Mutating a minibinder against a Youngiibacter carbohydrate deacetylase

The target is a carbohydrate deacetylase from Youngiibacter, or possibly one domain of it: MRLIVNADDFGVSRAVNLGIIDCFRKGIVTSATIMMNMPQAEDAVILAKEHGLPVGLHLVMTSGFPVSADVPSLVGEDGRFRKRGEQLKGYSLKDVEKEFRSQIEKALMMGLTPTHLDSHHHVHMEPGISDIVGDLAKELMVPVRIHTKDHIPEGLKGIPSPDRMIASFHGENLSPADLEKAIEAASKYETVELMCHPGYLDTFVMENSSYNKERAKELDVLVSEEAREIVKRHGIELISFKDL

The starting minibinder is: MTLADIKTEEDLEELVQFMQFRLADGDKPPSKEEIEKKIRELIKQGKTDADKDDVYDYLFKLFF

Computed backbone of the complex, before any changes:
């Protein structure tokens, strides 16, 4: 098994950024995806360059503020993106494309060369949005996140991807044994992505994310000697999206 | 695919894993066991015309 360990939500806060860097330097994290609309996106770009962390883009239309000044179908009266439930029921695909291009442009202007694309709340898997993200991935010449190679949205077909994503690695009771079980369950696939959300905690995360203390638990597992032993024992090759 | 197409435990496991994917994303997602329980309840209630998007919408409203 070739395993990508991707930390989502890079850029959301300083503490999350530092936690992701520690999971890369001391643990099994091999990749991260940056939220370019989040307050600490510039800090994340700087840290990624300093430490050589391979970084893709975590495209966002469901949390925080847009990067574009002109995407009225995506925002409420307060100028924030509508929440996932409401947002996915009525949006303009033109506004989605404009916003995602603005997030990509911001990353490129900061000197980031994205390794791949994924999205917050997996919105790139939605009908119509998948066509937009597929075209953007082709323009950038980068792979995309998928759930499984057995069910690829039409707009993402022919774009390099892992065979399967592990989505079960989360929660307040997470242990190294849960990591091993997740790896074993995915053992029939050659290339696997483990999705994770590690981080240290600061006031921003505690006040603005319902998934807060659990990030510290993921960090503890991902930096543990037991996680490294699991990777070694199973003969896992740790890779990034650059290897696809 | 609809819930009418769930014939085996393997079919159910694949649907549960798909829902884990769609629901698990930095919010407090439900456990695999909670997802499975709710899908079994829908089947028992005769909601056999529900497709993957109908099941997702139900689970999302219930847990979020």

Every structure and binding outcome here is a computer prediction, and none is measured.

Q: The parent, meaning the best design so far, is at first the starting sequence. Its Q20, in helix 1, grazes the target's A167 and S168. What does Q20A do?

A: The candidate comes out behind in the prediction. The model cannot place it reliably, so its contacts are unknown. Glutamine may contribute through a reach or polarity that alanine lacks.

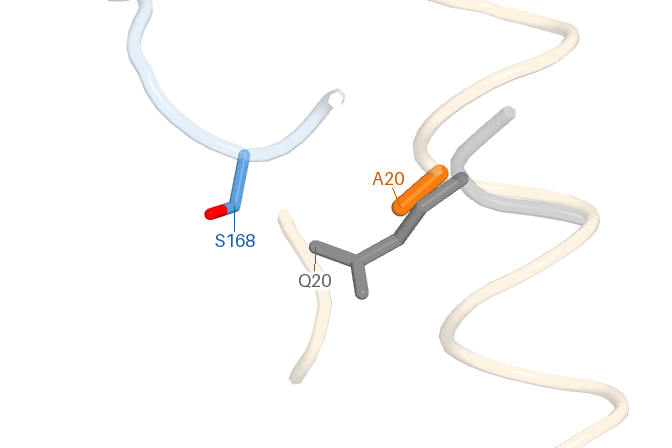
Q20A is overlaid on the parent's pose near target S168, with the old side chain gray, the new one orange and target residues blue. Only one of the repeated predictions is pictured each time, with dashes for its possible hydrogen bonds; the text follows the consensus of the predictions, so the two can differ.

Q: The binder's K52, in helix 3, only brushes the target's H151. How does K52L fare?

A: It is predicted to weaken binding greatly, and no dependable pose emerges. So faint a contact does not explain this, though lysine's charge may matter to the binder itself.

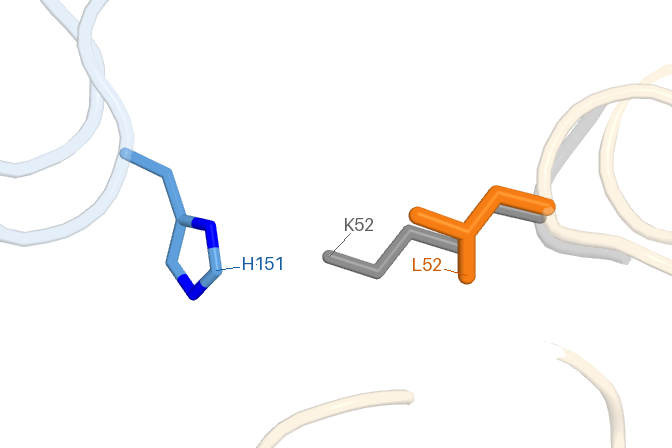
K52L is overlaid on the parent's pose beside target H151.

Q: G26, in the binder's loop after helix 1, lightly touches the target's H197, S209, Y211 and R215. What happens with G26I?

A: The candidate is far less likely to bind, by the model, and its placement is uncertain. A branched side chain probably crowds this spot or restricts a turn that glycine allows.

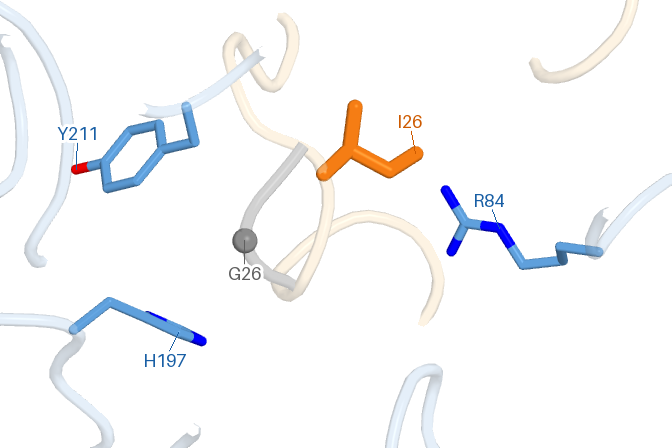
G26I is overlaid on the parent's pose among target R84, H197 and Y211.

Q: The binder's D57, in helix 3, has no consistent partner on the target. Does D57H change anything?

A: Predicted binding stays about level, and the parent is retained. H57 skims the target's E126, and the backbone of binder L23 gains a hydrogen bond to target R84. Position 57 seems peripheral enough to take either side chain.

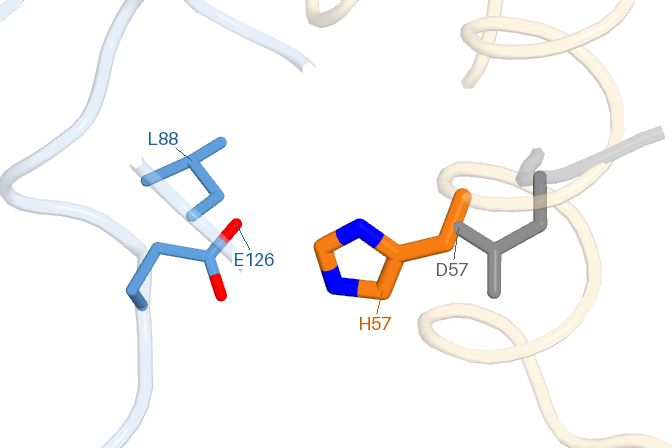
D57H is shown with target L88 and E126.

Q: In the parent, E14 forms a salt bridge with target R164, F18 rests on target H147, A24 grazes target A167, H170 and M195, and F60 lies against target R84 and G85. What comes of combining E14D, F18L, A24I and F60L?

A: Together they are predicted to impair binding, and the model settles on no trustworthy pose. A shorter acid at 14 or the lost ring at 18 could be responsible, but the mutations cannot be judged separately here.

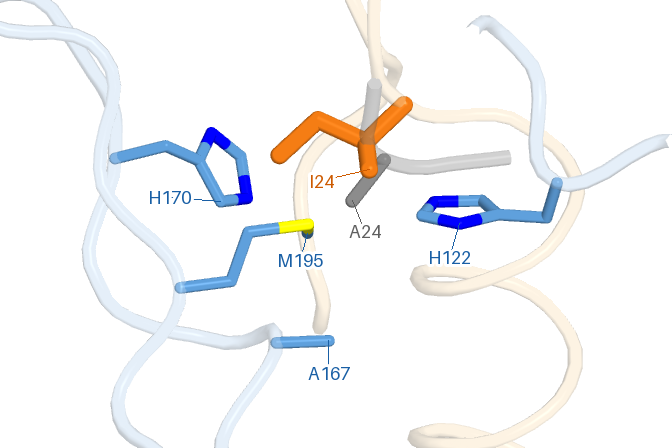
A24I is shown with target H122, A167, H170 and M195.

Q: What about F60W alone, which enlarges the helix 3 ring lying against the target's R84 and G85?

A: This candidate falls behind the parent in the prediction, with no reliable pose. Tryptophan may be too bulky to sit against the start of that target helix.

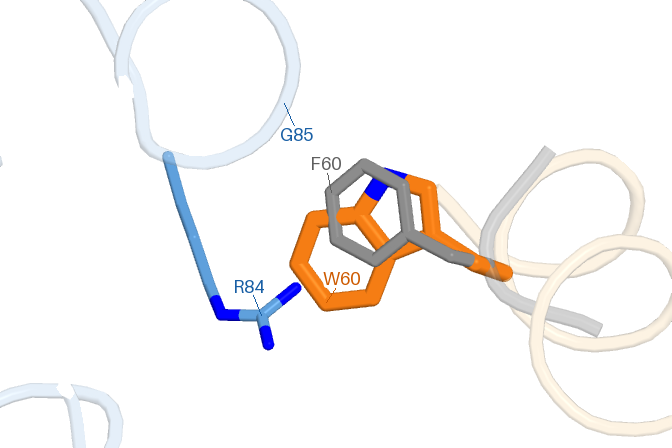
F60W is shown beside target R84 and G85.

Q: The binder's E9, in helix 1, makes no lasting target contact. Its F18 rests on target H147, A24 skims target A167, H170 and M195, and F60 covers target R84 and G85. How do E9D, F18Y, A24S and F60L do together?

A: They are predicted to strengthen binding greatly, and this candidate becomes the parent. Binder D9 still has no steady partner, Y18 and L60 keep their predecessors' contacts, and S24 brushes target R84, H121, H122, A167 and M195. The binder's D25 shifts its packing from target H121 to M195, and its D57 forms a salt bridge with target K89. A small polar serine may suit the histidine-rich surroundings, but no single mutation can take the credit.

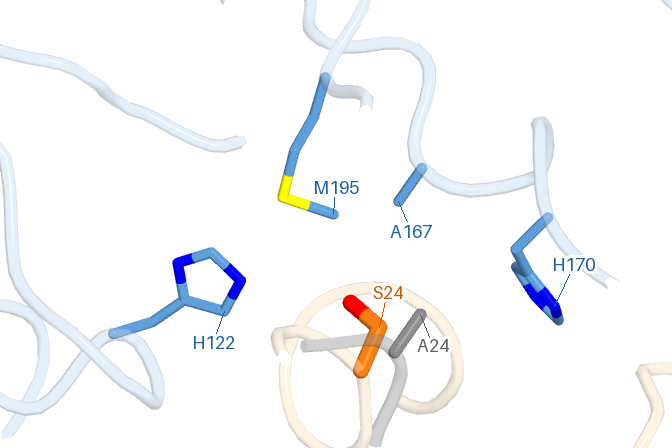
A24S is shown with target H122, A167, H170 and M195.

Q: The parent's E14 pairs with target R164, and S24 makes those light contacts. Its F21 nestles among target H122, M125, H147 and M165. Its D25 hydrogen-bonds to target H58, H197 and the H121 backbone, close to the target's acidic D8 and D9. What follows from E14D, F21Y, S24T and D25L?

A: The model finds binding much less likely and offers no firm pose. Leucine cannot make aspartate's side-chain hydrogen bonds, and tyrosine's hydroxyl may fit poorly between the methionines, though any of the mutations could contribute.

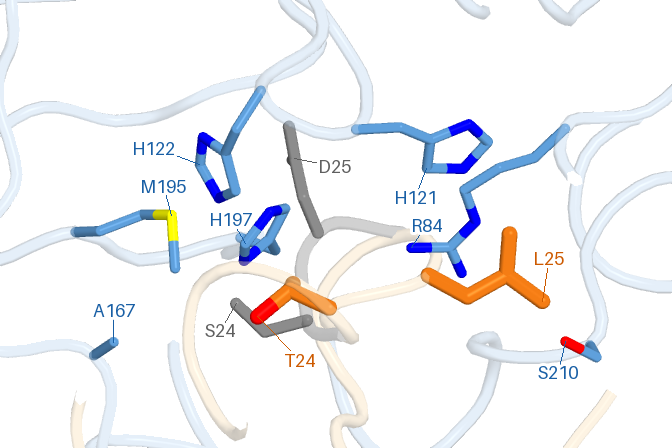
D25L and S24T are overlaid on the parent's pose near target H121, H122, M195 and H197.

Q: Binder Y18 sits on target H147, Q20 now packs against target A167 and S168, S24 lightly touches the patch around target H122, and L60 meets target R84 and G85. What is the effect of Y18F, Q20E, S24A and L60F?

A: The candidate comes out behind in the prediction. F18, E20 and F60 keep the same partners, while A24 grazes only target A167 and M195. Binder D25 moves back from target M195 to H121, D27 gains a backbone hydrogen bond to target S210, and D57 loses target K89. Restoring starting residues may undo part of the earlier gain, but the new charge at 20 confounds that reading.

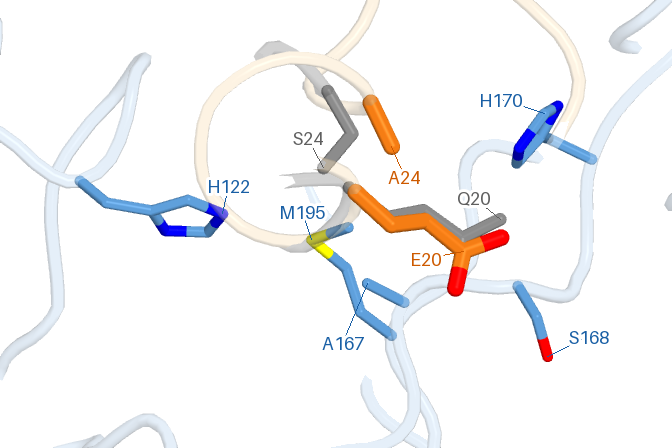
Q20E and S24A are shown with target H122, A167, S168, H170 and M195.

Q: The binder's D25 hydrogen-bonds to target H58, H121 and H197 and packs against H122, M195 and H197, while facing the like charges of target D8 and D9. What does D25A do?

A: Predicted binding weakens sharply. A25 merely packs against target H121, and the bridge from binder D57 to target K89 disappears. Alanine apparently gives up the hydrogen bonds without enough in return, even though it removes the charge.

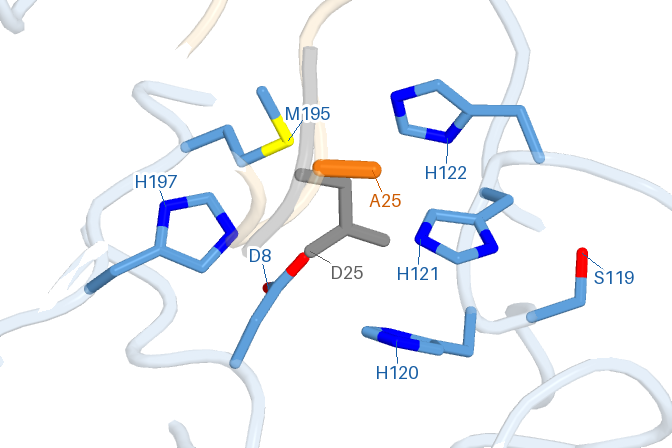
D25A is shown with target D8, H120, H121, H122, M195 and H197.

Q: In the parent, Q20 lies against target A167 and S168, K28 forms a salt bridge with target E214, P29 rests on target H170 and Y211, and Y56 leans on target L88. How do Q20R, K28G, P29S and Y56A fare?

A: The combination lands far behind in the prediction, without a credible pose. It removes a charge pair, a loop-stiffening proline and an aromatic contact at once, so the damage may be shared.

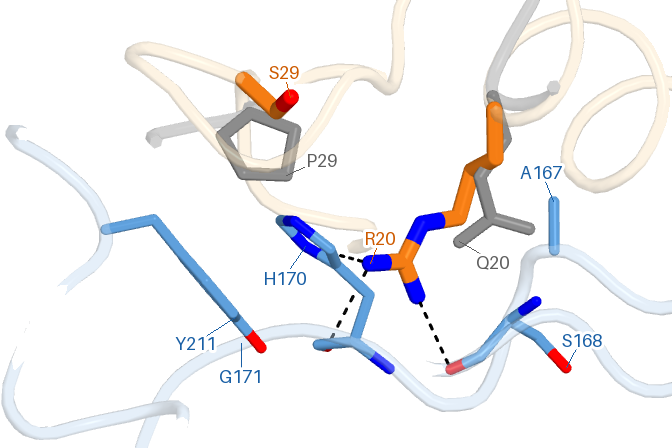
Q20R and P29S are shown with target A167, S168, H170 and Y211.

Q: D27, in the binder's loop, forms a salt bridge with target R84, and both hydrogen-bonds to and packs against target H121. What happens with D27Y?

A: It is predicted to impair binding severely. Y27 keeps only the packing against H121, while binder D25 loses target M195 and D57 loses target K89. A neutral ring is probably a poor substitute for an acid facing arginine.

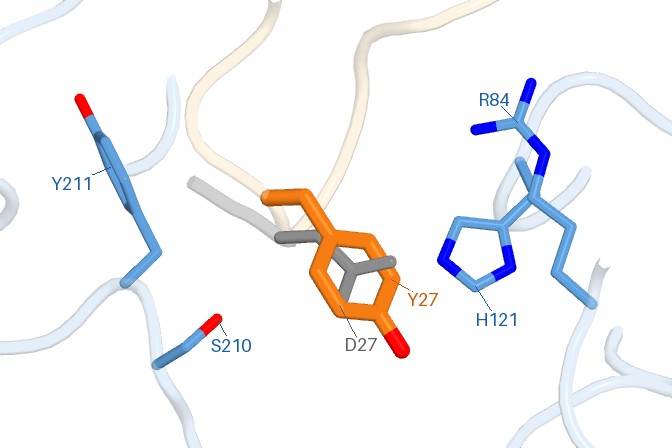
D27Y is shown with target R84, H121, S210 and Y211.

Q: Binder F21 fills the space among target H122, M125, H147 and M165, D25 bonds to the target's histidines, D27 pairs with target R84, and P29 lies on target H170 and Y211. What results from F21L, D25N, D27F and P29R?

A: By the model, this candidate is much less likely to bind, and its pose is unresolved. D27F plausibly repeats the trouble with D27Y, though the other mutations may add to it.

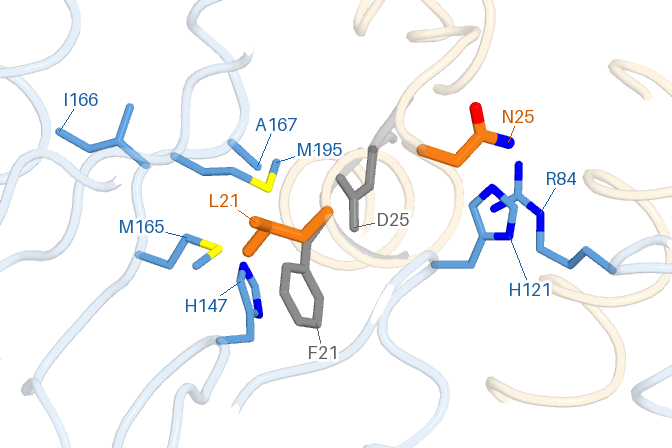
D25N and F21L are overlaid on the parent's pose near target H121, H147, M165 and M195.

Q: The binder's E14 reaches from helix 1 to form a salt bridge with target R164. What does E14D do by itself?

A: It is predicted to weaken binding. D14 has no steady target contact, and binder D57 loses its bridge to target K89. The charge is unchanged, but aspartate is one carbon shorter and seems unable to reach the arginine.

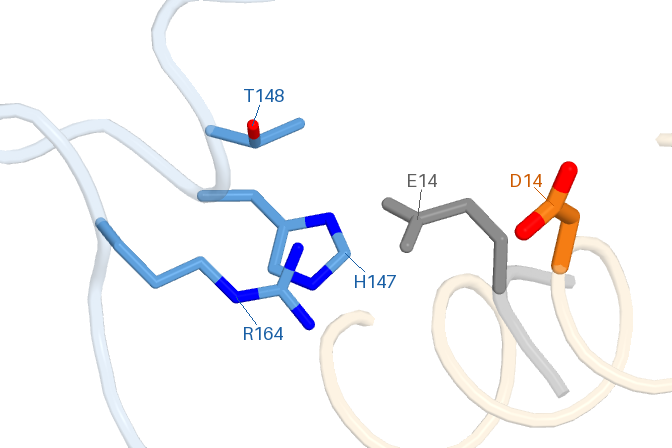
E14D is shown with target H147, T148 and R164.

Q: R22, in the binder's helix 1, forms a salt bridge with target E126 and hydrogen-bonds through its backbone to target R84. How does R22S fare?

A: The prediction puts it far behind, with no reliable placement. Serine retains the backbone atoms, so the likely loss is the long, positive side chain that meets the glutamate.

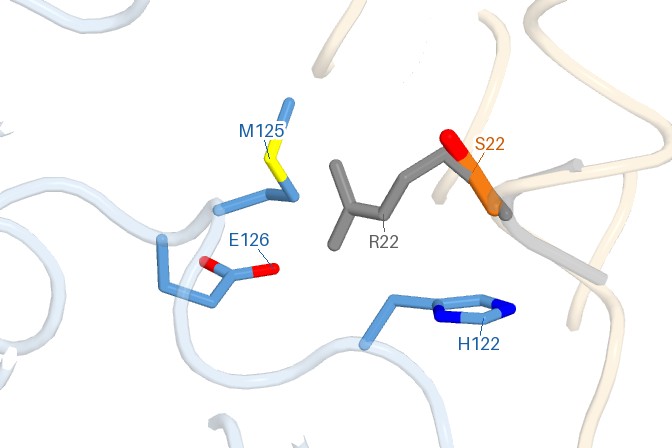
R22S is overlaid on the parent's pose near target H122, M125 and E126.

Q: The binder's S24, at the start of the loop, only brushes target R84, H121, H122, A167 and M195. What does S24Q do?

A: It is predicted to improve binding, and the candidate becomes the parent. Q24 hydrogen-bonds to the backbone of target A167 and packs against target M195, probably because it reaches farther than serine. Binder F21 gains packing with target R145, and D25 trades packing on target M195 and H197 for H121. The bridge from binder D57 to target K89 is lost here too, so it appears dispensable.

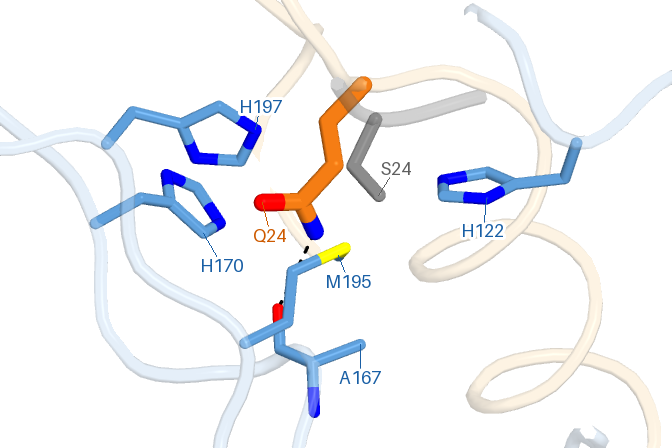
S24Q is shown with target H122, A167, H170, M195 and H197.

Q: The binder's D53, in helix 3, sits close to the like charge of target E126. What is the effect of D53N?

A: The candidate is less likely to bind, by the model. N53 grazes target E126 and P127, binder Q24 gains packing with target H170, and binder P29 loses target Y211. These shifts do not clearly explain the result, but removing an apparent repulsion is no guarantee of a predicted gain.

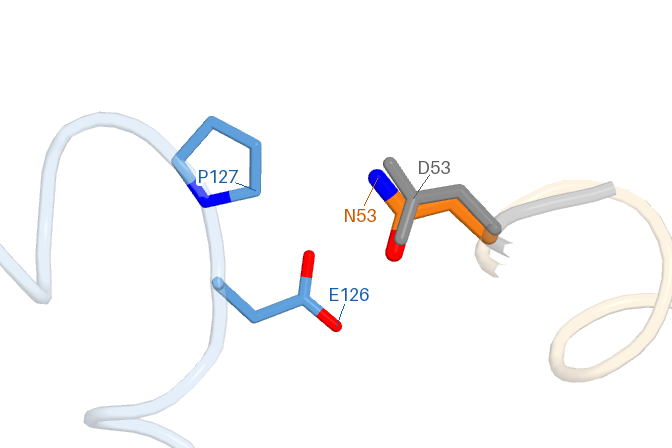
D53N is shown beside target E126 and P127.

Q: In the current parent, D25 hydrogen-bonds to target H58, H121 and H197 and packs against H120, H121 and H122, still near the acidic target D8 and D9. What happens with D25G?

A: It comes out ahead in the prediction and is carried forward. G25 keeps a backbone hydrogen bond to target H121, binder G26 gains a backbone-to-backbone bond with target Y211, and Q24 gains packing with target H170. Binder D27 loses its hydrogen bond to target H121, and L60 loses target G85. Alanine also removed the charge yet fared poorly, so glycine's flexibility or lack of bulk may be what lets the loop settle. Alanine was tried beside S24, however, so Q24 could also matter.

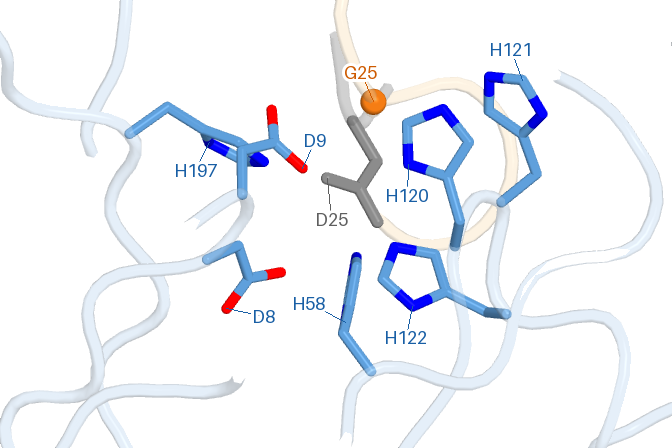
D25G is shown with target D8, D9, H58, H120, H121, H122 and H197.

That candidate is the best overall. It carries E9D, F18Y, A24Q, D25G and F60L, has a confidently modelled interface, and comes out far ahead of the start in the prediction.

Its sequence is: MTLADIKTDEDLEELVQYMQFRLQGGDKPPSKEEIEKKIRELIKQGKTDADKDDVYDYLLKLFF

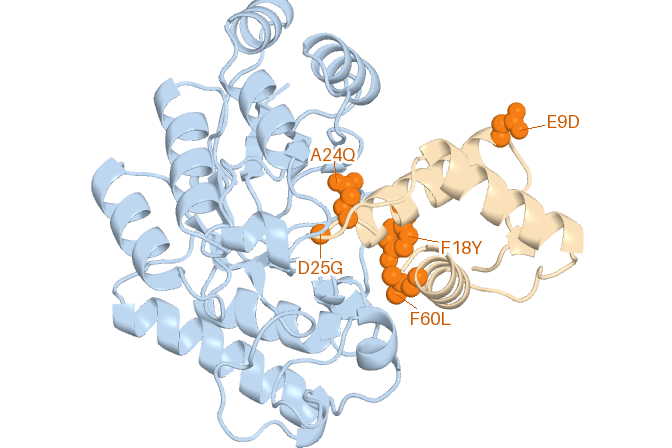
The final complex has the target in pale blue, the binder in pale orange and the side chains that differ from the start as orange spheres.

The predictions favor a binder whose first helix offers well-placed charges: a glutamate at 14 long enough to reach target R164, and an arginine at 22 for target E126. Glutamine at 20 does better than alanine. Between the charges, binder Y18 rests on target H147 and F21 packs among target H122, M125, R145, H147 and M165, though neither ring is tested alone.

In the loop, the model prefers glutamine at 24 to reach the backbone of target A167, glycines at 25 and 26 whose backbones bond to target H121, S209 and Y211, and aspartate at 27 facing target R84. Binder K28 pairs with target E214, while Y56 and L60 rest on target L88 and R84, with support only from grouped mutations.

The predictions argue against shortening the charged side chains at 14 and 22, and against alanine at 25, isoleucine at 26, tyrosine at 27 or tryptophan at 60. They also favor keeping the binder's K52 and D53, whose value the contacts leave unexplained.